Substitutions in an antibody Fv against a filamentous hemagglutinin family protein

The surface covered by the antibody was an exposed helix, the loop following it and some neighboring strands, offering a mix of charged, polar and hydrophobic side chains. It belonged to a filamentous hemagglutinin family outer membrane protein from Pseudomonadota, and the sequence used may be just one domain. All structures, and all judgments of whether binding rose, fell or held, were computed rather than measured.

Target: MLKRLGDGFYEQRLIREQVVALTGQRYLDGYSNDEEQFKALMDAGIAFGKQYNLTPGVALTAEQMALLTGDIVWLVNTTVTLPDGSTQTVQVPQVYARVKTR

Starting Fv: VH: EVQLVESGGGLVQPGGSLRLSCAASGYDIGIHTMHWVRQAPGKGLEWVGYNLAILGKENYNEKFKGRFTISSDKSKNTAYLQMNSLRAEDTAVYYCSRMLGDPDGDYWGQGTLVTVSS VL: DIQMTQSPSSLSASVGDRVTITCRASQAIDDFLAWYQQKPGKAPKLLIYSASSLQTGVPSRFSGSGSGTDFTLTISSLQPEDFATYYCQEDTGGYSTFGQGTKVEIK

Predicted complex (target, then binder):
Amino acid sequence: MLKRLGDGFYEQRLIREQVVALTGQRYLDGYSNDEEQFKALMDAGIAFGKQYNLTPGVALTAEQMALLTGDIVWLVNTTVTLPDGSTQTVQVPQVYARVKTR
Amino acid sequence: EVQLVESGGGLVQPGGSLRLSCAASGYDIGIHTMHWVRQAPGKGLEWVGYNLAILGKENYNEKFKGRFTISSDKSKNTAYLQMNSLRAEDTAVYYCSRMLGDPDGDYWGQGTLVTVSS
Amino acid sequence: DIQMTQSPSSLSASVGDRVTITCRASQAIDDFLAWYQQKPGKAPKLLIYSASSLQTGVPSRFSGSGSGTDFTLTISSLQPEDFATYYCQEDTGGYSTFGQGTKVEIK
């Protein structure tokens, strides 16, 4: 099992940056802070992965994204540059946001 | 330690093009927003835009859309600002910056000067 | 787009003075406002984020307040190293805008 890139506070900020980039808003509907948003989206990702027996760390395919009924965070194996200049593959949280017609 | 180093500035004629580079070390630029900010001589700071490579997203100050393009190369841990159709008013020091604004802090390069003049 | 207006554009002060700089947004931005300090020939340095949160390593004489549209940076007792230009920045995520700057000079 590959290691996570950082602690939970760091991951909350990564997700905040992604949510802002995807939506122009700091929080998806129903959330009021970073911790609440991160936990809910992570829990949704775990549930989605279990429901469809997805492979941990593998980015969603277009077919898998089409199955989404809500927004999730999914841990994706990502090769990153570490502070010491080396590269390592670690788990990085990635937002999958579903665009809905209202 | 996080370091950002801009390069590629210089003298260019009006209508010309330049590509600026921002070489990053100490972190992965692909998973964080990377901003570009400029400052004309004796003037204030002006936000140009950012990219977030992990999502393939970019946002620009409307003033620069169509002329400036922000991109990155993950294999070199380097961000780029492509500037086209340059004008005299584009003369400025150009900074790259990782803006997190929290316990991790923010980081800025030293800046690179672009001079657009006949 | 959001416009950020700083006041004053410049001020002269003595060491030990209390200095107040204001920033007004053209529309509400909650607390998504930062304050930067810039000295000649240097890159900007973050002082305050989220309107009132002090960045690590910044002296406690700096403080920020406000929310919505009206924000204030305060230096409680001006020091020789505080003579610089100060900028506010709205950071609503999709776009970012700097104020025009406030130059703090020695009297």

Binder residues are marked HC (heavy chain) or LC (light chain), and unmarked residues are the target's. Numbering is sequential along each chain. Each step was made on the baseline, the best design up to that point.

Step 1 was HC I54L, in CDR-H2, where isoleucine had grazed Q18, V92 and Q94. The prediction was that this variant may well bind more tightly than the starting design, and it became the baseline. Leucine touched Q18 and Q94 just as lightly, so the contacts did not explain the gain.

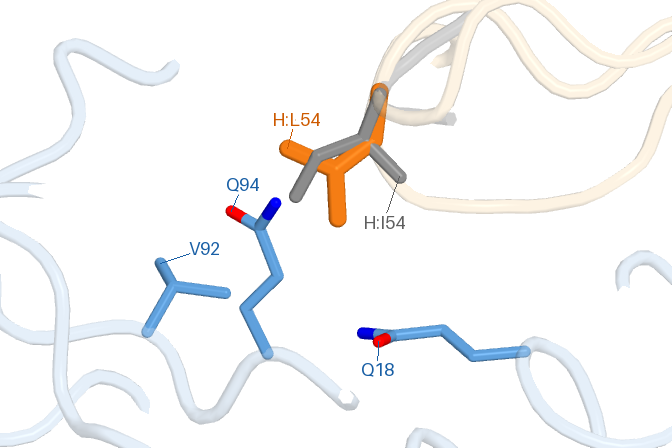
HC I54L beside target Q18, V92 and Q94, with the old side chain gray, the new one orange and target residues blue. Each close-up shows one of several predicted models, with close polar atoms joined by dashes; a bond that most other predictions lack is treated as absent in the text.

Step 2 combined HC D28H and LC G93L. The CDR-H1 aspartate had rested on V80 and T81 and hydrogen-bonded to the T81 backbone, while the CDR-L3 glycine had brushed V20. The pair was predicted to render the binder far less potent at binding and was dropped. Histidine retained only V80, leucine skimmed V20 and G24, and HC H32 lost its hydrogen bond to E17. Losing the hold on T81 was a plausible cause, though the substitutions were not separated.

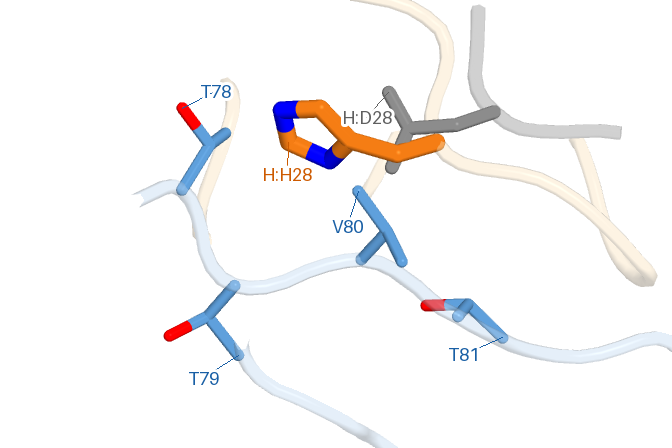
HC D28H with target T78, T79, V80 and T81.

Step 3 paired HC Y50K with HC L52F in CDR-H2. Both old residues had lain against A21, and the leucine also against Q18. The computed verdict was probably a much worse binder, and the baseline stood. Phenylalanine covered E17, Q18 and A21, but lysine found no lasting contact, and HC L55 left Q94. A charge may have been a poor replacement for an aromatic ring beside the small, nonpolar A21.

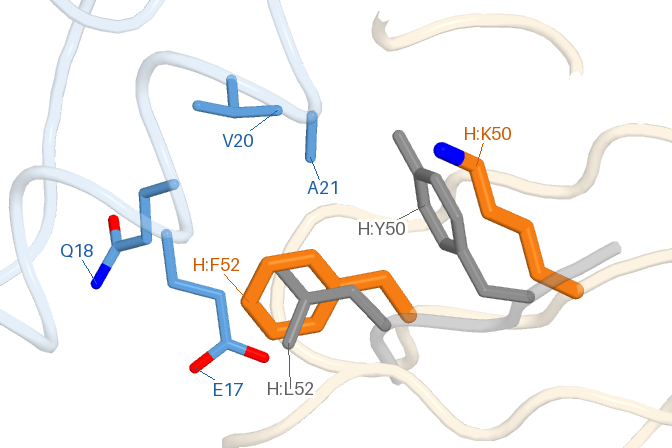
HC L52F and HC Y50K with target E17, Q18, V20 and A21.

Step 4 made HC T33H and HC L55W. The CDR-H1 threonine had hydrogen-bonded to E17 through both backbone and side chain, and the CDR-H2 leucine had met Q18, L22 and Q94. With both substitutions, the complex was expected to be far less stable, and neither was kept. The variant could not be placed reliably on the target. Either larger ring might have crowded the helix.

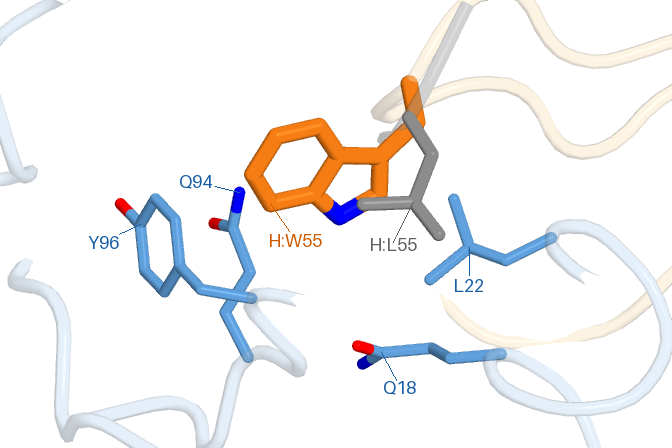
HC L55W, laid onto the baseline pose, with target Q18, L22, Q94 and Y96.

Step 5 was LC G93F, at the glycine that had brushed V20. It likely left predicted complex formation unaffected and was not adopted. The ring made no persistent contact with the target. Since this position accepted bulk, HC D28H became the stronger suspect in step 2, although leucine was never tested here alone.

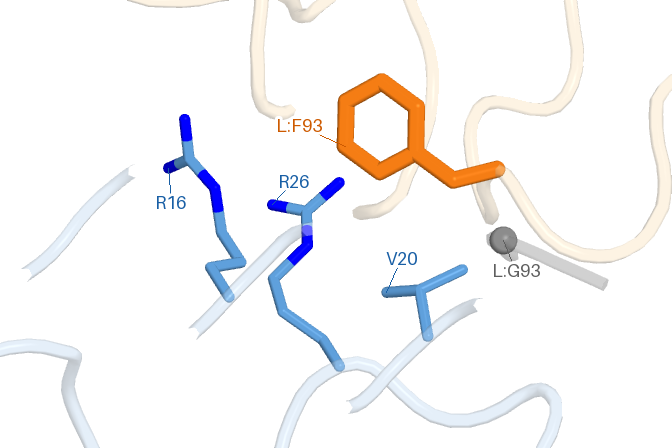
LC G93F with target R16, V20 and R26.

Step 6 was HC L52I, replacing the leucine that had lain against Q18 and A21. It was flagged as probably far looser than the baseline in the prediction, and was discarded. No dependable binding pose emerged. Isoleucine is as hydrophobic as leucine but branches nearer the backbone, which suggested that shape mattered at this spot on the helix.

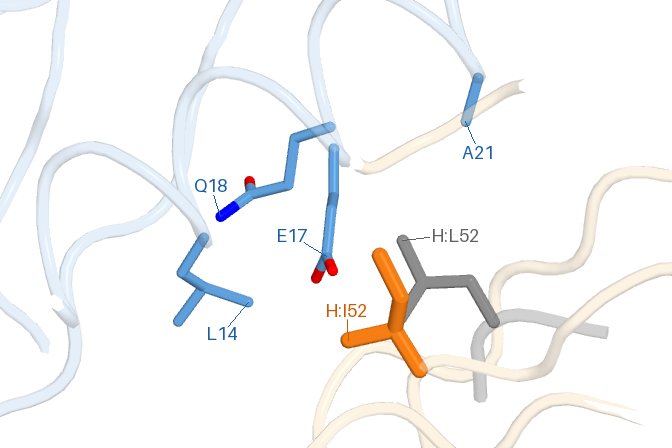
HC L52I with target L14, E17, Q18 and A21.

Step 7 combined HC L52F, again at the leucine over Q18 and A21, with LC G94Q, where a CDR-L3 glycine had grazed V20 and G24. Taken together, they were predicted to bind more tightly, and both entered the baseline. Phenylalanine extended the coverage to E17, and glutamine hydrogen-bonded to the backbone of V20 and A21, near the end of the helix, where carbonyls often lack partners. LC D31 also gained a salt bridge with R26, and HC D104 reached Y10, while HC Y50 left A21. Neither substitution could be credited alone, but the result pointed to HC Y50K as the likelier problem in step 3.

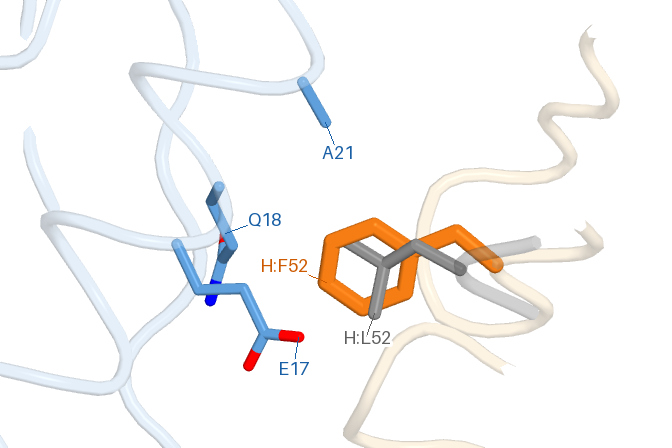
HC L52F with target E17, Q18 and A21.

Step 8 made HC I31N and HC F52I. The CDR-H1 isoleucine had touched L5, and the phenylalanine had spanned E17, Q18 and A21. The pair was predicted to leave the binder much less able to bind, so the baseline stayed. The modelled placement was again unreliable. Isoleucine at HC 52 had been enough for that in step 6, so little could be learned about the asparagine.

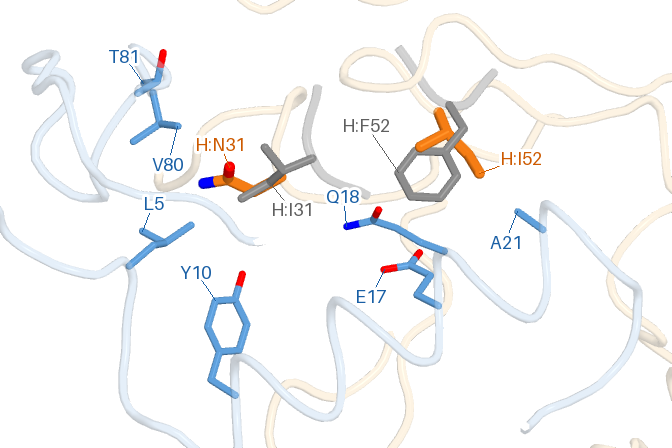
HC I31N and HC F52I, laid onto the baseline pose, with target L5, Y10, E17, Q18, A21, V80 and T81.

Step 9 was HC F52N, exchanging the same ring over E17, Q18 and A21 for a small amide. It was computed to be probably a much worse binder and was set aside. Asparagine reached only A21, and hydrogen bonds from HC T33 to E17 and from HC D28 to T81 disappeared. With step 6, this suggested that the position needed a sizable hydrophobic side chain without a branch next to the backbone.

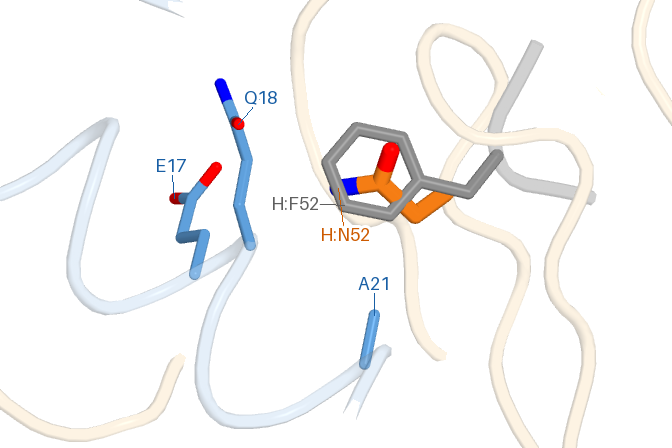
HC F52N with target E17, Q18 and A21.

Step 10 was HC K57G, at a CDR-H2 lysine that had leaned on A21. With glycine there, the modelled complex was far less stable, and lysine stayed. Glycine offered no lasting contact, and HC N77, HC P103 and HC D104 slipped away from T81, R13 and Y10, respectively. The lysine's hydrocarbon stem may have helped seat the Fv, or glycine may have made the loop too flexible.

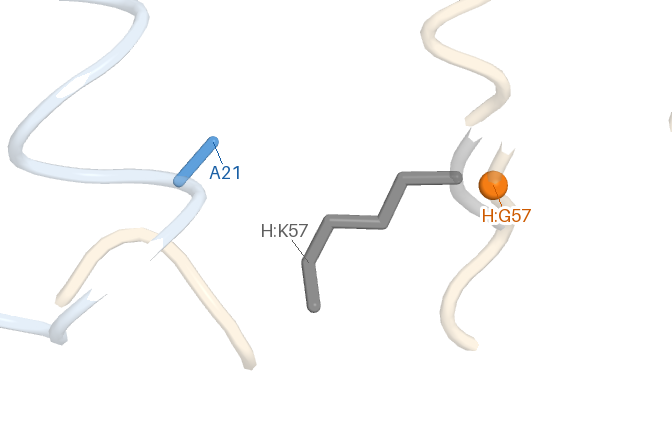
HC K57G with target A21.

Step 11 was HC D104Q, in CDR-H3, where aspartate had touched Y10 and formed a salt bridge with R13. The prediction was that it likely disfavored complex formation, and it was not kept. Glutamine still met both residues but could not pair charges. New contacts from HC L100 to E17 and from the HC D102 backbone to R13 apparently failed to compensate.

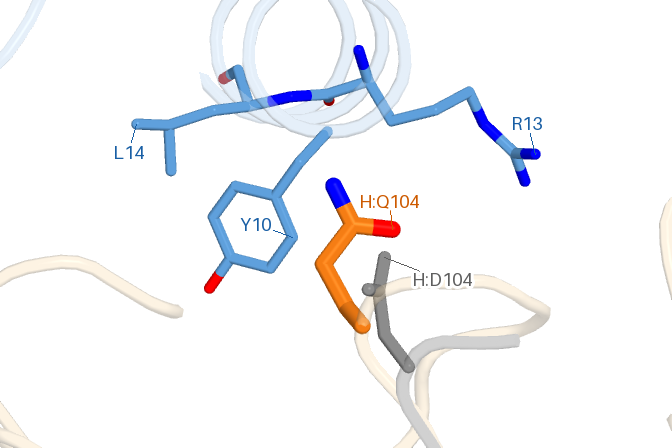
HC D104Q with target Y10, R13 and L14.

Step 12 was HC G26Y, at a CDR-H1 glycine that had just reached P83. It was flagged as probably indistinguishable from the baseline in computed binding, and glycine remained. Tyrosine spread over P83, D84 and G85, while HC N77 lost T81. Extra contact with this peripheral loop seemed to bring no net benefit.

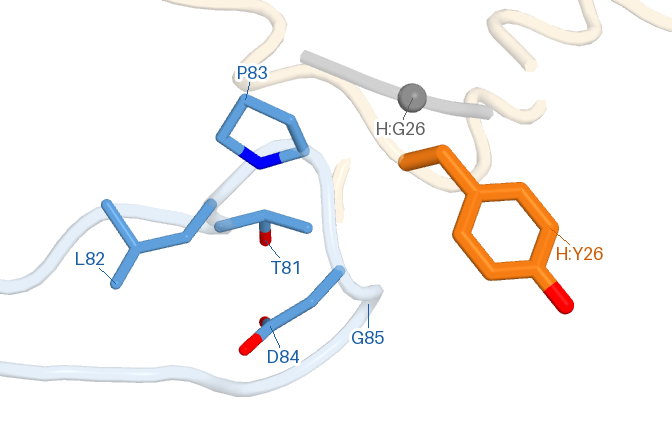
HC G26Y with target T81, L82, P83, D84 and G85.

Step 13 was LC T92N, in CDR-L3, where threonine had skimmed V20 and G24. On its own, it was predicted to tighten binding, and it joined the baseline. Asparagine skimmed the same residues, leaving the gain unexplained by contacts, though an effect on loop shape was possible.

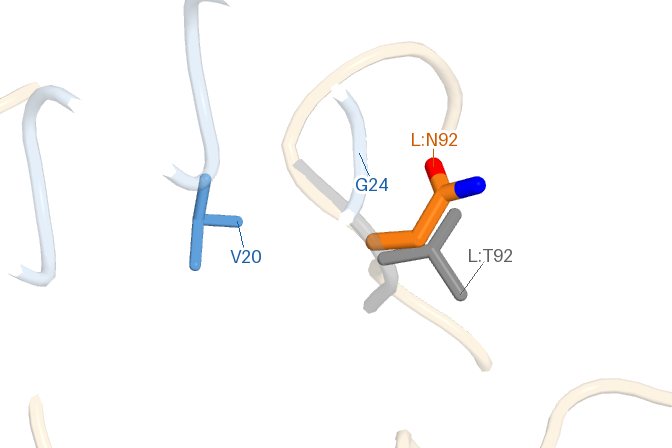
LC T92N with target V20 and G24.

Step 14 was HC L55A, shortening a leucine that had rested against Q18 and L22. It was expected to leave the binder about equally potent at binding and was not carried forward. Alanine only grazed Q18, A21 and L22, and HC L54 and HC K57 lost Q94 and A21, respectively. HC I31, however, picked up L14, V80 and V92, so a small shift may have offset the losses.

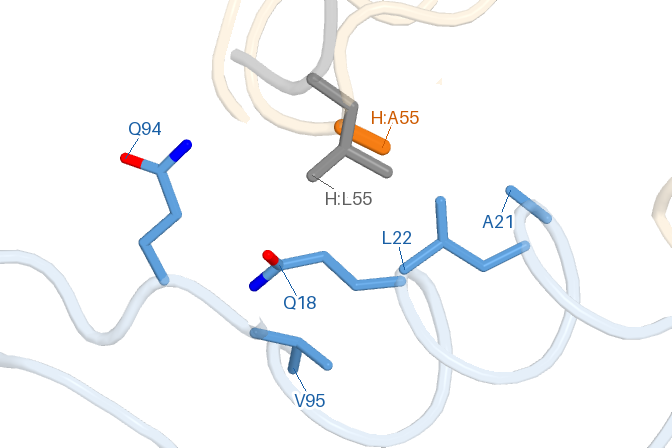
HC L55A with target Q18, A21, L22, Q94 and V95.

Step 15 was HC L55F, enlarging the same leucine over Q18 and L22. The computed call was probably a worse binder, and leucine stayed. The ring added Q94, but HC L54 lost its contact with V92 and its backbone hydrogen bond to Q94, and HC F52 left E17. Bulk here appeared to displace useful neighbors, consistent with the tolerated alanine and with the tryptophan in step 4.

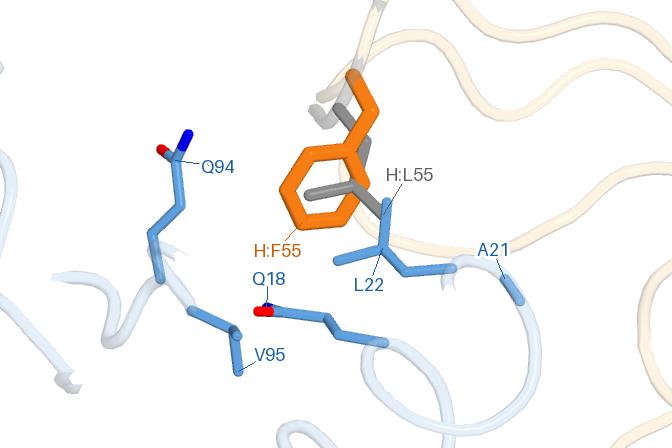
HC L55F with target Q18, A21, L22, Q94 and V95.

Step 16 was LC D31N, at the CDR-L1 aspartate that had formed a salt bridge with R26. With this substitution, the complex was predicted to be less stable, and it was dropped. Asparagine still hydrogen-bonded to R26. Because the two side chains are nearly the same shape, the missing charge was the likely reason.

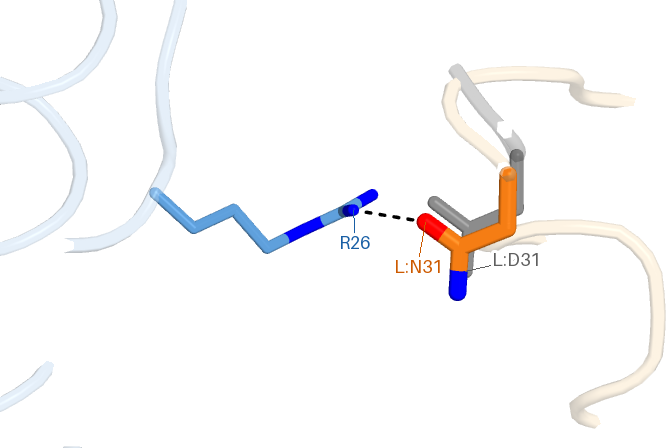
LC D31N with target R26.

Step 17 was HC H32L, in CDR-H1, where histidine had lain against Y10 and E17 and hydrogen-bonded to both. It was predicted to disfavor complex formation strongly, and histidine was retained. Leucine touched L14 and E17 without hydrogen bonding. HC T33 also lost its bonds to E17, and HC I31 left L5. Stripping a glutamate of polar partners while still covering it was probably costly.

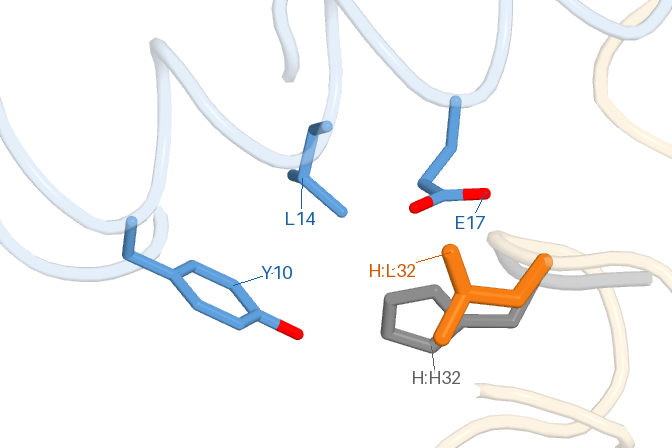
HC H32L with target Y10, L14 and E17.

Step 18 was LC S50W, at a CDR-L2 serine that had hydrogen-bonded to R26. It was flagged as probably level with the baseline in predicted binding and was not adopted. Tryptophan lay against R16 and R26, and HC I31 lost L5. Contact between the ring and the arginines may have roughly repaid the lost hydrogen bond.

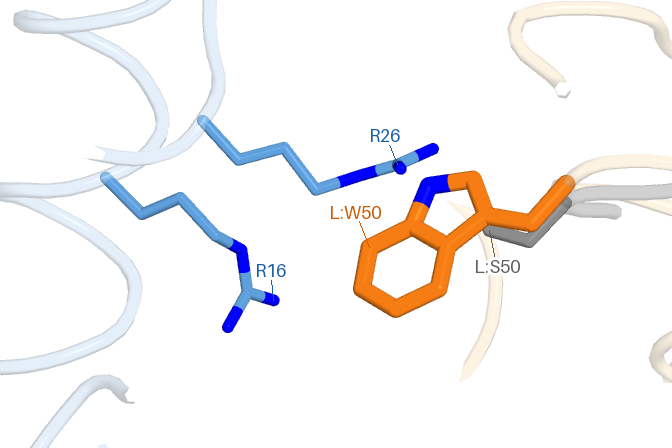
LC S50W with target R16 and R26.

The best design overall was the baseline from step 13, carrying HC L52F, HC I54L, LC T92N and LC G94Q. It was predicted to bind far better than the starting Fv, with a confidently modelled interface.

Final Fv: VH: EVQLVESGGGLVQPGGSLRLSCAASGYDIGIHTMHWVRQAPGKGLEWVGYNFALLGKENYNEKFKGRFTISSDKSKNTAYLQMNSLRAEDTAVYYCSRMLGDPDGDYWGQGTLVTVSS VL: DIQMTQSPSSLSASVGDRVTITCRASQAIDDFLAWYQQKPGKAPKLLIYSASSLQTGVPSRFSGSGSGTDFTLTISSLQPEDFATYYCQEDNGQYSTFGQGTKVEIK

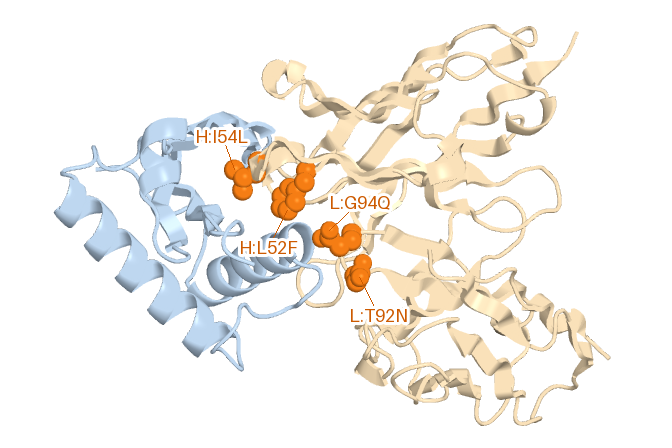
The whole final complex, with the target pale blue, the binder pale orange and side chains that differ from the start as orange spheres.

For this target, the predictions favored polar partners for Y10 and E17, supplied by HC H32 and, for E17, HC T33. They favored acids facing the arginines, with HC D104 at R13 and LC D31 at R26. Over E17, Q18 and A21, they favored phenylalanine or leucine at HC 52, with leucine at HC 54 and HC K57 retained nearby. HC D28 against T81, HC Y50, and LC Q94 against the V20 and A21 backbone also looked worth keeping, although each was changed only in a pair. Asparagine was preferred at LC 92 for reasons that remained unclear.

The predictions argued against isoleucine or asparagine at HC 52, aromatic bulk at HC 55, glycine at HC 57, leucine at HC 32, and neutral amides in place of the salt-bridging acids. Large rings at HC 26, LC 50 and LC 93 were tolerated but brought no predicted gain.